The starting design is a 94-residue helical minibinder that sits against the β-strands of a fibronectin type III-like domain-containing protein from Dyella. All structures and changes in binding described here come from computation, not from measurement.

Target sequence: MHVGPYRVERDVKPGRNKVVGTLSNVGHARVRTAKVSFRLFDANGRAVGRASDEVHNLKPGQTWKFHAFARGNVSRARLLKVETN

Starting binder sequence: MTKEELKKIIEEAIKEYIKKAKEGYGSEEDFSFGGYSPSDARRFIIFKLKKNFPELKKAIEEAEEILEEKEAKEPPSIDYYYNEILEYFLKYLQ

The predicted pose of the binder on its target:
């Protein structure tokens, strides 16, 4: 699995954010479930939570655009893990 | 908006999303699909509801927020989002 560039997109409504990016299956087998997880930080660099999103049946060579929703005062996100089953 | 109209729009949105997910193509928020994602299914249904019922935009966005909170706590299915959206609008349209 390969995680592409990702960023925090802030909503016009305060406190609504999402981490947007891509997850690609660069292997040779279908992935039955993949979950991306992020740690979230405020503008002062303090950890303020987590966000995740998941996809099922991601075929070899396919790319999925994730939208991991997050609440609160989120400035940045850092990839924690990609879990596959 | 009648109960029948709401159900029809949601069912059509579900069918269209499933087709796009198999083809690896999505129409919402300029992203591509490579498989089935419950959160993408919810966003697609919400997009279709806003398109068909622009006068209900605020109520639809409130339902979206509720579903996003539930998604963060437990694994959803597309049938779960269908029932939650339907129940929400039945509550507020009586």
């Amino acid at each position: 699995m390969h995680v592409g560039p990702y960023r925090v997109e802030r909503d016009v409504k305060p406190g609504r954010n999402k981490v947007v990016g891509t997850l690609s299956n660069v292997g040779h087998a279908r992935v039955r479930t993949a979950k991306v997880s992020f740690r979230l930080f405020d503008a002062n660099g303090r950890a303020v939570g987590r966000a995740s999103d998941e996809v099922h049946n991601l075929k070899p060579g396919q790319t999925w655009k994730f939208h991991a929703f997050a609440r609160g005062n989120v400035s940045r996100a850092r990839l924690l893990k990609v879990e596959t089953n | 908006m009648t109960k029948e109209e709401l159900k029809k729009i949601i069912e059509e949105a579900i069918k269209e999303y499933i087709k796009k997910a198999k083809e690896g193509y999505g129409s919402e928020e300029d992203f591509s699909f490579g498989g089935y994602s419950p959160s993408d299914a919810r966003r697609f249904i919400i997009f279709k509801l806003k398109k068909n019922f622009p006068e209900l935009k605020k109520a639809i966005e409130e339902a979206e927020e509720i579903l996003e909170e539930k998604e963060a706590k437990e694994p959803p299915s597309i049938d779960y989002y269908y029932n939650e959206i339907l129940e929400y609008f039945l509550k507020y349209l009586q």

A binder loop runs beside one target strand, where binder Y36 and S37 hydrogen-bond to the backbone of target H56 and E54. From the binder's second helix, S39, D40 and R43 hydrogen-bond to target D53, W64 and H67, respectively. On its third helix, E65, E68 and E69 form salt bridges with target K13, R16 and R71. Each candidate makes one mutation in the parent sequence, meaning the best design up to that point.

What happens with P75→I, at a binder loop proline that has no lasting contact with the target?

Result: The mutation is predicted to strengthen binding, and it enters the parent sequence. I75 rests against target E54. The isoleucine probably covers the hydrocarbon part of that side chain, though freeing the loop from proline's constraint may also contribute.

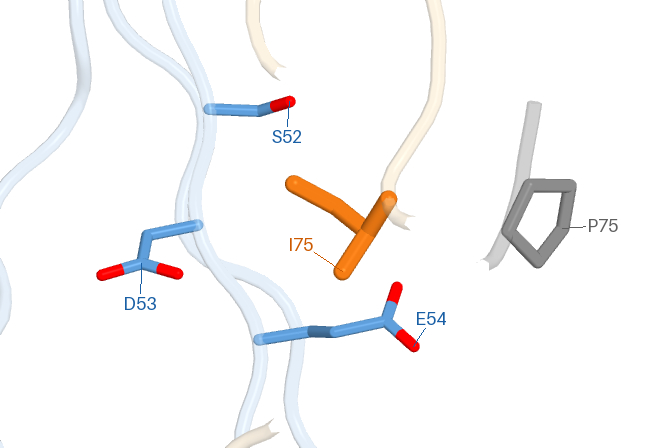
P75→I beside target S52, D53 and E54, with the old side chain in gray, the new one in orange and target residues in blue. Dashes in these pictures mark polar contacts in a single prediction; the text counts only contacts that most of the models share.

Binder Y36 shares a backbone hydrogen bond with target H56 and also leans against it. What does Y36→V do?

Result: The change is computed to be favorable and is carried forward. V36 keeps the hydrogen bond but gives up the packing against H56. Valine favors an extended backbone, so it may suit a loop that pairs with a strand.

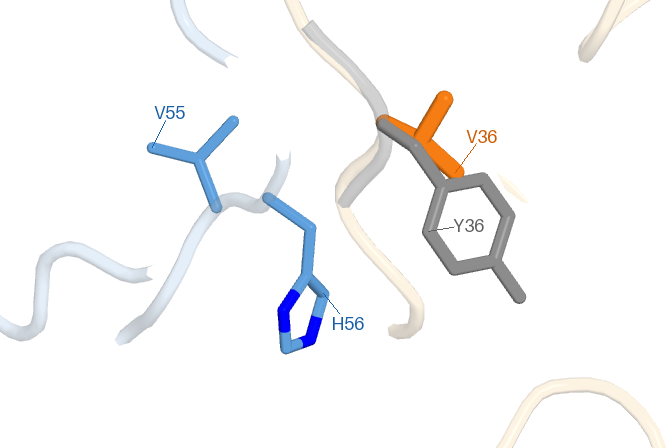
Y36→V, shown with target V55 and H56.

How does E69→G fare, at a third-helix glutamate that lies against target R71 and forms a salt bridge with it?

Result: It is predicted to weaken binding greatly and is dropped. G69 only grazes R71. Elsewhere, binder S32 gains contact with target W64, while binder I75 loses its contact with target E54. Besides removing the salt bridge, flexible glycine probably loosens the helix.

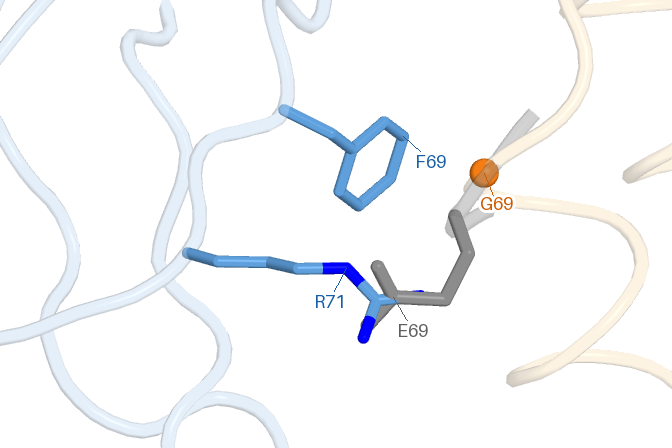
E69→G with target F69 and R71.

In the binder's first helix, K22 has a backbone hydrogen bond with target K59. What follows from K22→F?

Result: Predicted binding is about the same, so the parent sequence keeps lysine. F22 makes the same hydrogen bond, which suggests that the side chain matters little to this contact.

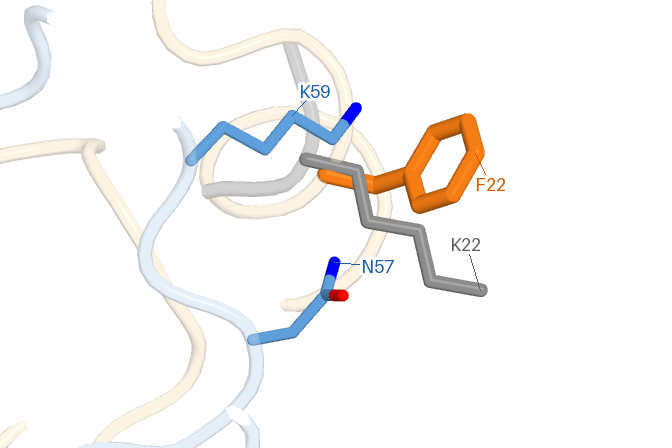
K22→F near target N57 and K59.

What does E69→V do to the binder, replacing the glutamate that pairs with target R71?

Result: This candidate is computed to be unfavorable and is set aside. V69 scarcely reaches R71. Valine branches close to the backbone and fits helices poorly, so it may strain this one while offering no salt bridge in return.

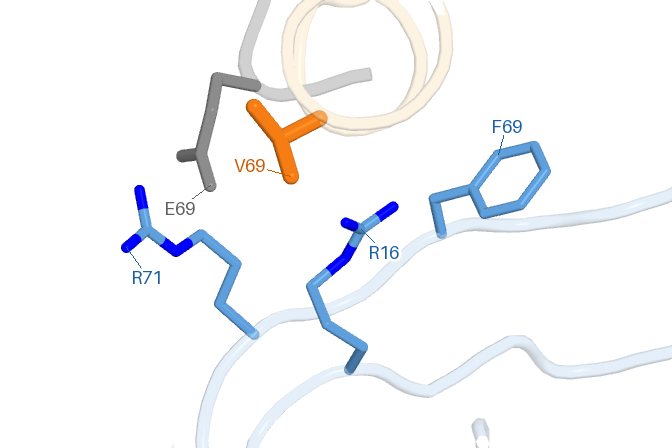
E69→V with target R16, F69 and R71.

Binder V36 is hydrogen-bonded to target H56, backbone to backbone. How does V36→P turn out?

Result: It is computed to be strongly unfavorable, and valine stays. The binder can no longer be placed reliably on the target. Proline lacks an amide hydrogen and restricts backbone angles, either of which could disrupt pairing with the strand.

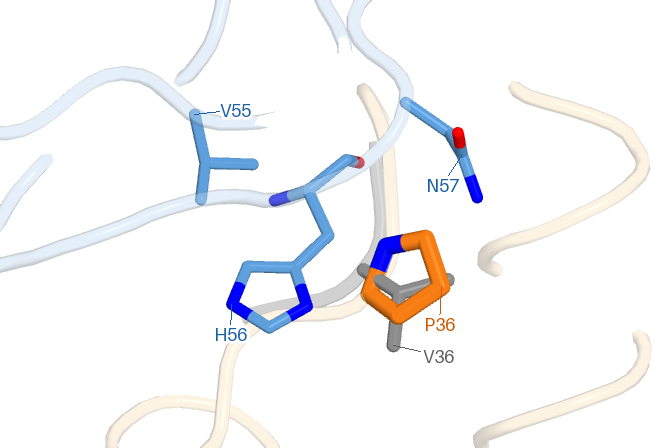
V36→P alongside target V55, H56 and N57.

What about D30→F, at a binder loop aspartate that only brushes target H67?

Result: The mutation is computed to be roughly neutral and is not kept. F30 finds no consistent partner on the target, so the added hydrophobic surface apparently goes unused.

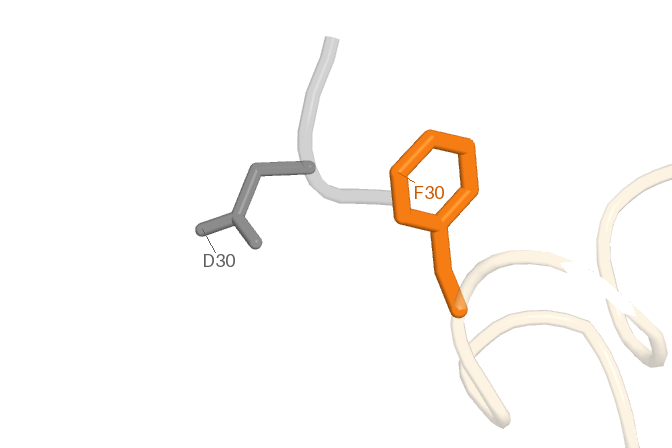
D30→F, with the old binder overlaid on the new pose and no target residue near enough to draw.

Binder R43 lies against target H67 and hydrogen-bonds to it, while sitting near the positive charge of target K18. What is the effect of R43→H?

Result: Binding is predicted to weaken sharply, so arginine remains. H43 makes only marginal contact with H67, and binder D40 is no longer close to target D53. Histidine is probably too short to replace arginine, and easing the like-charge pairings does not appear to compensate.

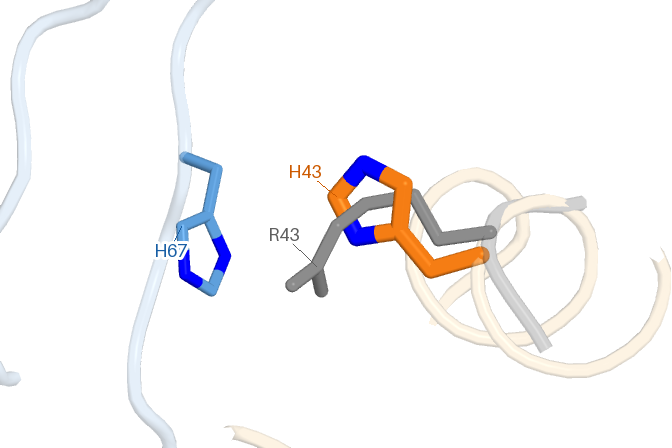
R43→H with target H67.

Binder E65 forms a salt bridge with target K13. What comes of E65→Q?

Result: Computed binding is essentially unchanged, and the parent sequence stays as it is. Q65 hardly meets K13. The salt bridge therefore seems dispensable when a polar side chain of similar length takes its place.

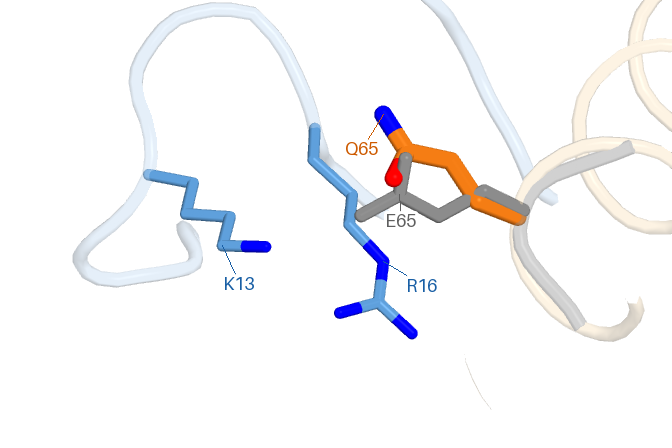
E65→Q beside target K13 and R16.

How does E68→D affect the binder, at a glutamate that pairs with target R16 and rests on target F69?

Result: The change is computed to be highly unfavorable and is discarded. D68 retains both interactions, so the contacts do not explain the loss. Aspartate's shorter reach and lower helix preference may make those interactions costlier to maintain.

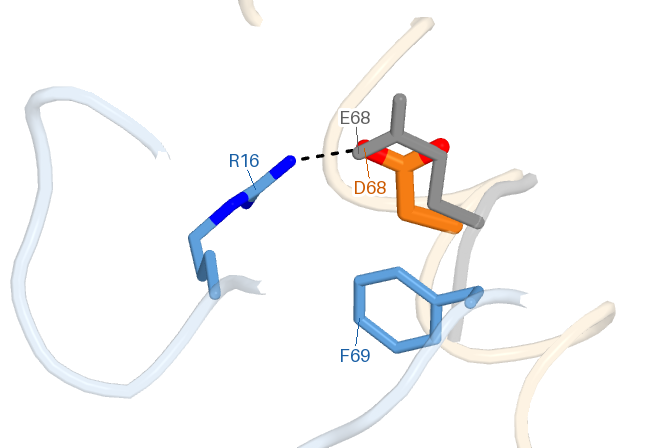
E68→D with target R16 and F69.

What happens when E69→A puts a methyl group in place of the binder side chain that bridges to target R71?

Result: Predicted binding holds about level, and glutamate is retained. A69 has little contact with R71, just like glycine and valine. Since alanine favors helices and those two do not, their penalties probably owe more to helix stability than to the missing salt bridge.

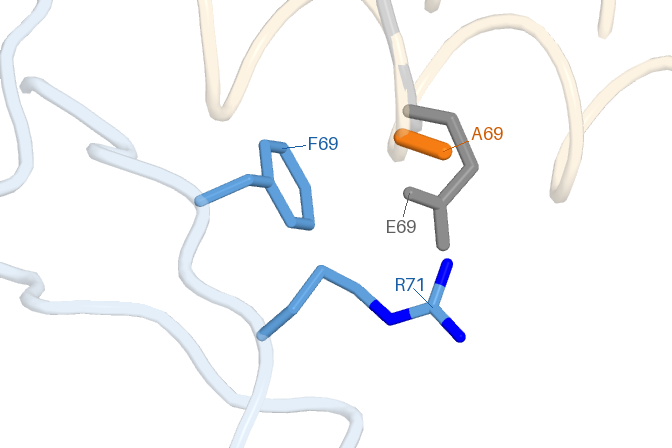
E69→A near target F69 and R71.

Binder E68 engages target R16 by charge and target F69 by close contact. What does E68→F bring?

Result: It is predicted to weaken binding and is not adopted. The ring spreads across target R16, F69, A70 and R71, but the salt bridge is gone. Taken with the aspartate candidate, this suggests that the position needs glutamate's charge and length together.

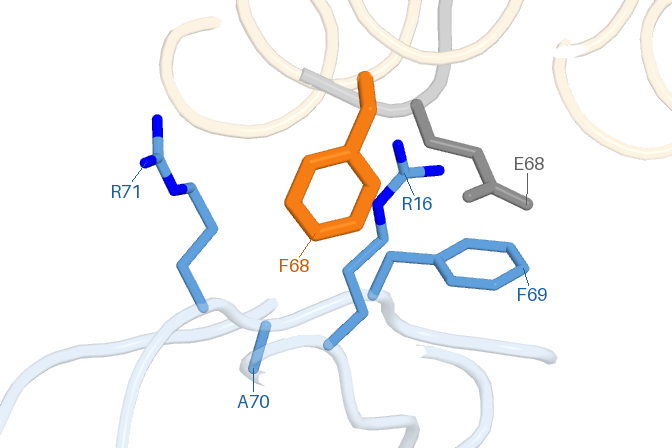
E68→F among target R16, F69, A70 and R71.

In the parent sequence, I75 lies against target D53 and E54. How does I75→T compare?

Result: Threonine is computed to be unfavorable, so isoleucine stays. T75 still meets E54 but no longer covers D53. A smaller, more polar side chain probably buries less of this strand's surface.

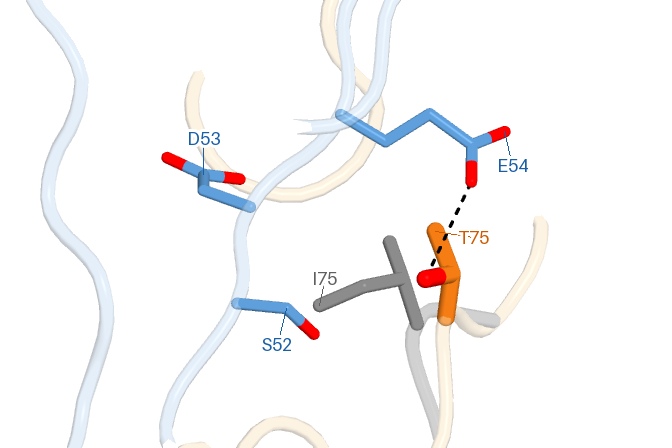
I75→T with target S52, D53 and E54.

Binder G35 sits in the loop, in light contact with target V55, H56, N57, L58 and Q62. What does G35→I do?

Result: The mutation is predicted to weaken binding severely and is rejected. No dependable binding arrangement emerges. With so many target residues nearby, there is probably no room for a bulky side chain, and the loop may also need backbone angles that glycine adopts easily.

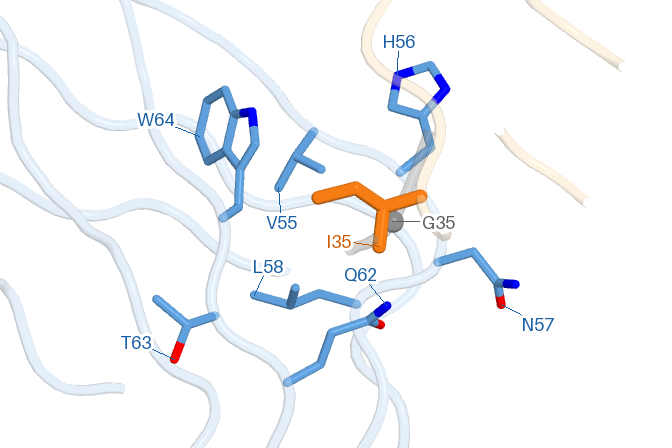
G35→I with target V55 through L58 and Q62 through W64.

Binder D40 hydrogen-bonds to target W64 and lies near target D53, which is also negative. What is the outcome of D40→E?

Result: This candidate is predicted to strengthen binding and becomes the parent sequence. E40 loses both the W64 bond and the close approach to D53, and only skims target K65. Binder S32 now settles against target W64. Reduced repulsion and glutamate's greater helix preference are plausible causes, perhaps helped by the S32 contact.

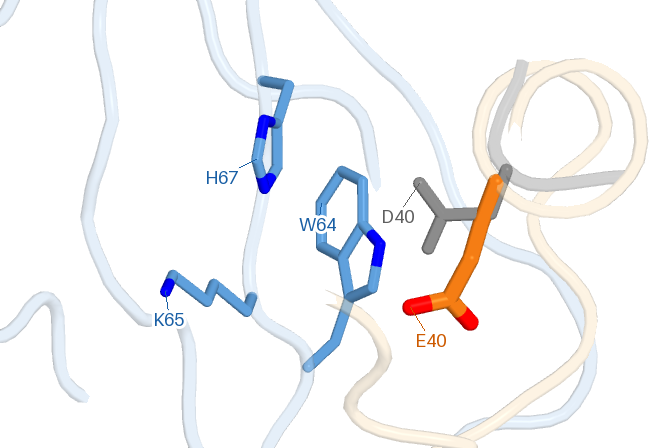
D40→E beside target W64, K65 and H67.

Binder E69 now forms salt bridges with target R16 and R71 and lies against target F69 and R71. How does E69→D fare?

Result: There is no appreciable change in predicted binding, and E69 stays. D69 keeps the salt bridges but loses the packing. Binder E65 gains a backbone hydrogen bond with target R16, and binder E68 comes near the like charge of target D11. The retained charge pairing may offset aspartate's poor helix preference, a compensation unavailable to glycine or valine.

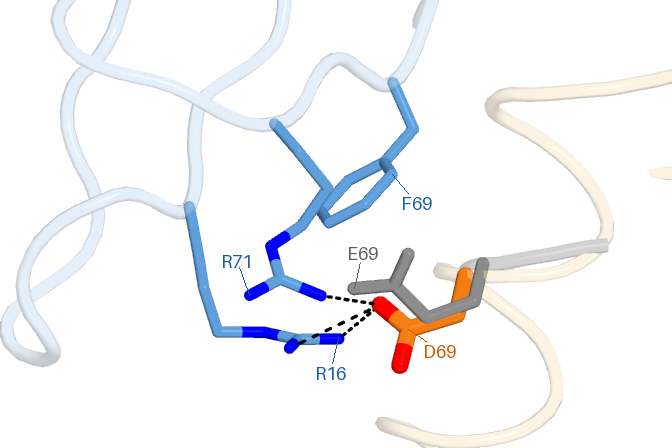
E69→D with target R16, F69 and R71.

What follows from E71→F, at a residue of the binder's third helix that makes no persistent target contact?

Result: It is computed to be very unfavorable and is left behind. F71 has no stable target partner either. Binder A72 loses contact with target F69, binder R43 gains contact with that ring, and binder D30 pairs with target K65. These shifts suggest an altered seating of the binder, though they do not establish the cause.

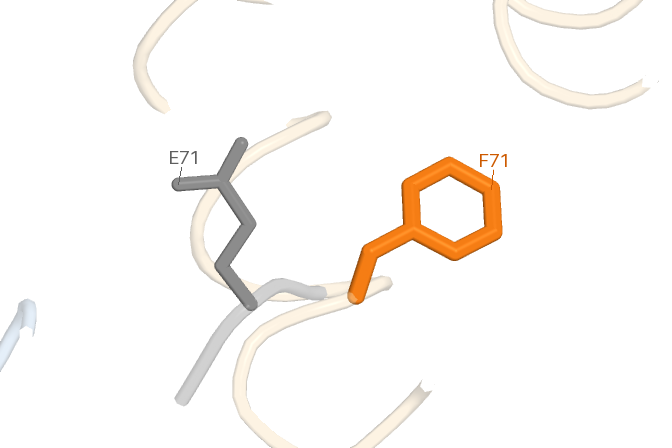
E71→F, with no target residue close enough to show.

Binder E65 now rests against target K13 and R16, keeping its salt bridge to K13. What does E65→A change?

Result: Binding is predicted to weaken, so glutamate is kept. A65 is left with only a glancing contact to R16. Because glutamine is tolerated, albeit in an earlier parent sequence, side-chain length or polarity probably matters more here than charge.

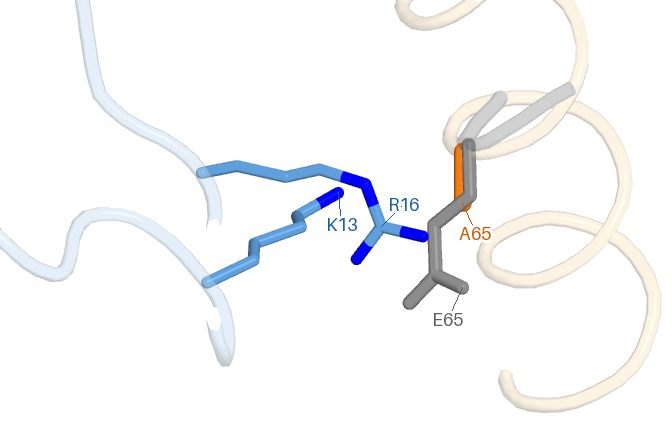
E65→A near target K13 and R16.

How does I85→M turn out, at a position in the binder's fourth helix that does not consistently meet the target?

Result: The mutation is computed to be unfavorable and is not carried forward. M85 makes no regular target contact either, so the interface offers no explanation. An effect on the binder's own packing is possible.

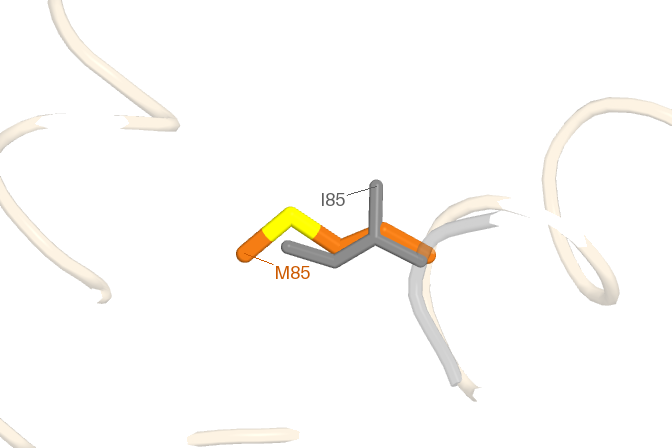
I85→M, with no target residue within drawing range.

The best design overall combines P75→I, Y36→V and D40→E. It is predicted to bind far better than the starting design, and its interface is modelled with confidence.

Final binder sequence: MTKEELKKIIEEAIKEYIKKAKEGYGSEEDFSFGGVSPSEARRFIIFKLKKNFPELKKAIEEAEEILEEKEAKEIPSIDYYYNEILEYFLKYLQ

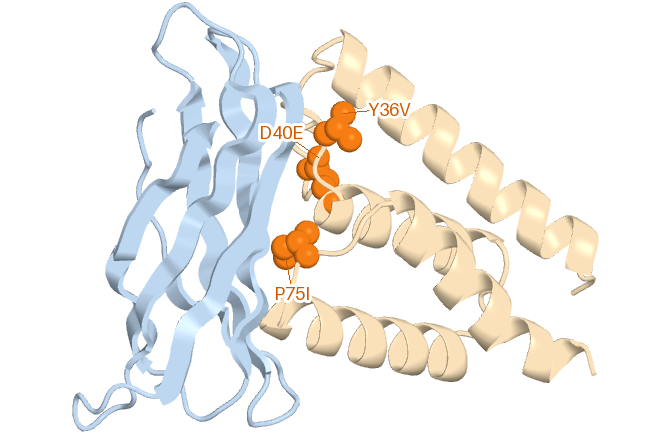
The whole final complex, with the target in pale blue, the binder in pale orange and the side chains that differ from the start as orange spheres.

What, then, does this target want from a binder?

The predictions favor a loop fitted closely to the target strand around E54 to H56. That means glycine at binder position 35 and a strand-friendly residue such as valine at 36, avoiding bulk at the first and proline at the second. Binder S32, S37, P38 and S39 add contacts nearby, though no candidate tests them. Hydrophobic isoleucine at binder position 75 covers target D53 and E54. In the second helix, glutamate is preferred to aspartate at 40, apparently keeping its charge farther from target D53, and the long arginine at 43 is preferred to histidine for reaching target H67.

Opposite target K13, R16, F69 and R71, the predictions favor a well-formed acidic helix. Binder position 68 does best with glutamate, while 65 accepts a long polar residue with or without charge. Position 69 takes either an acidic side chain or helix-friendly alanine, but glycine and valine are best avoided. Even positions without direct target contacts call for care, since phenylalanine at binder position 71 and methionine at 85 are both predicted to weaken binding.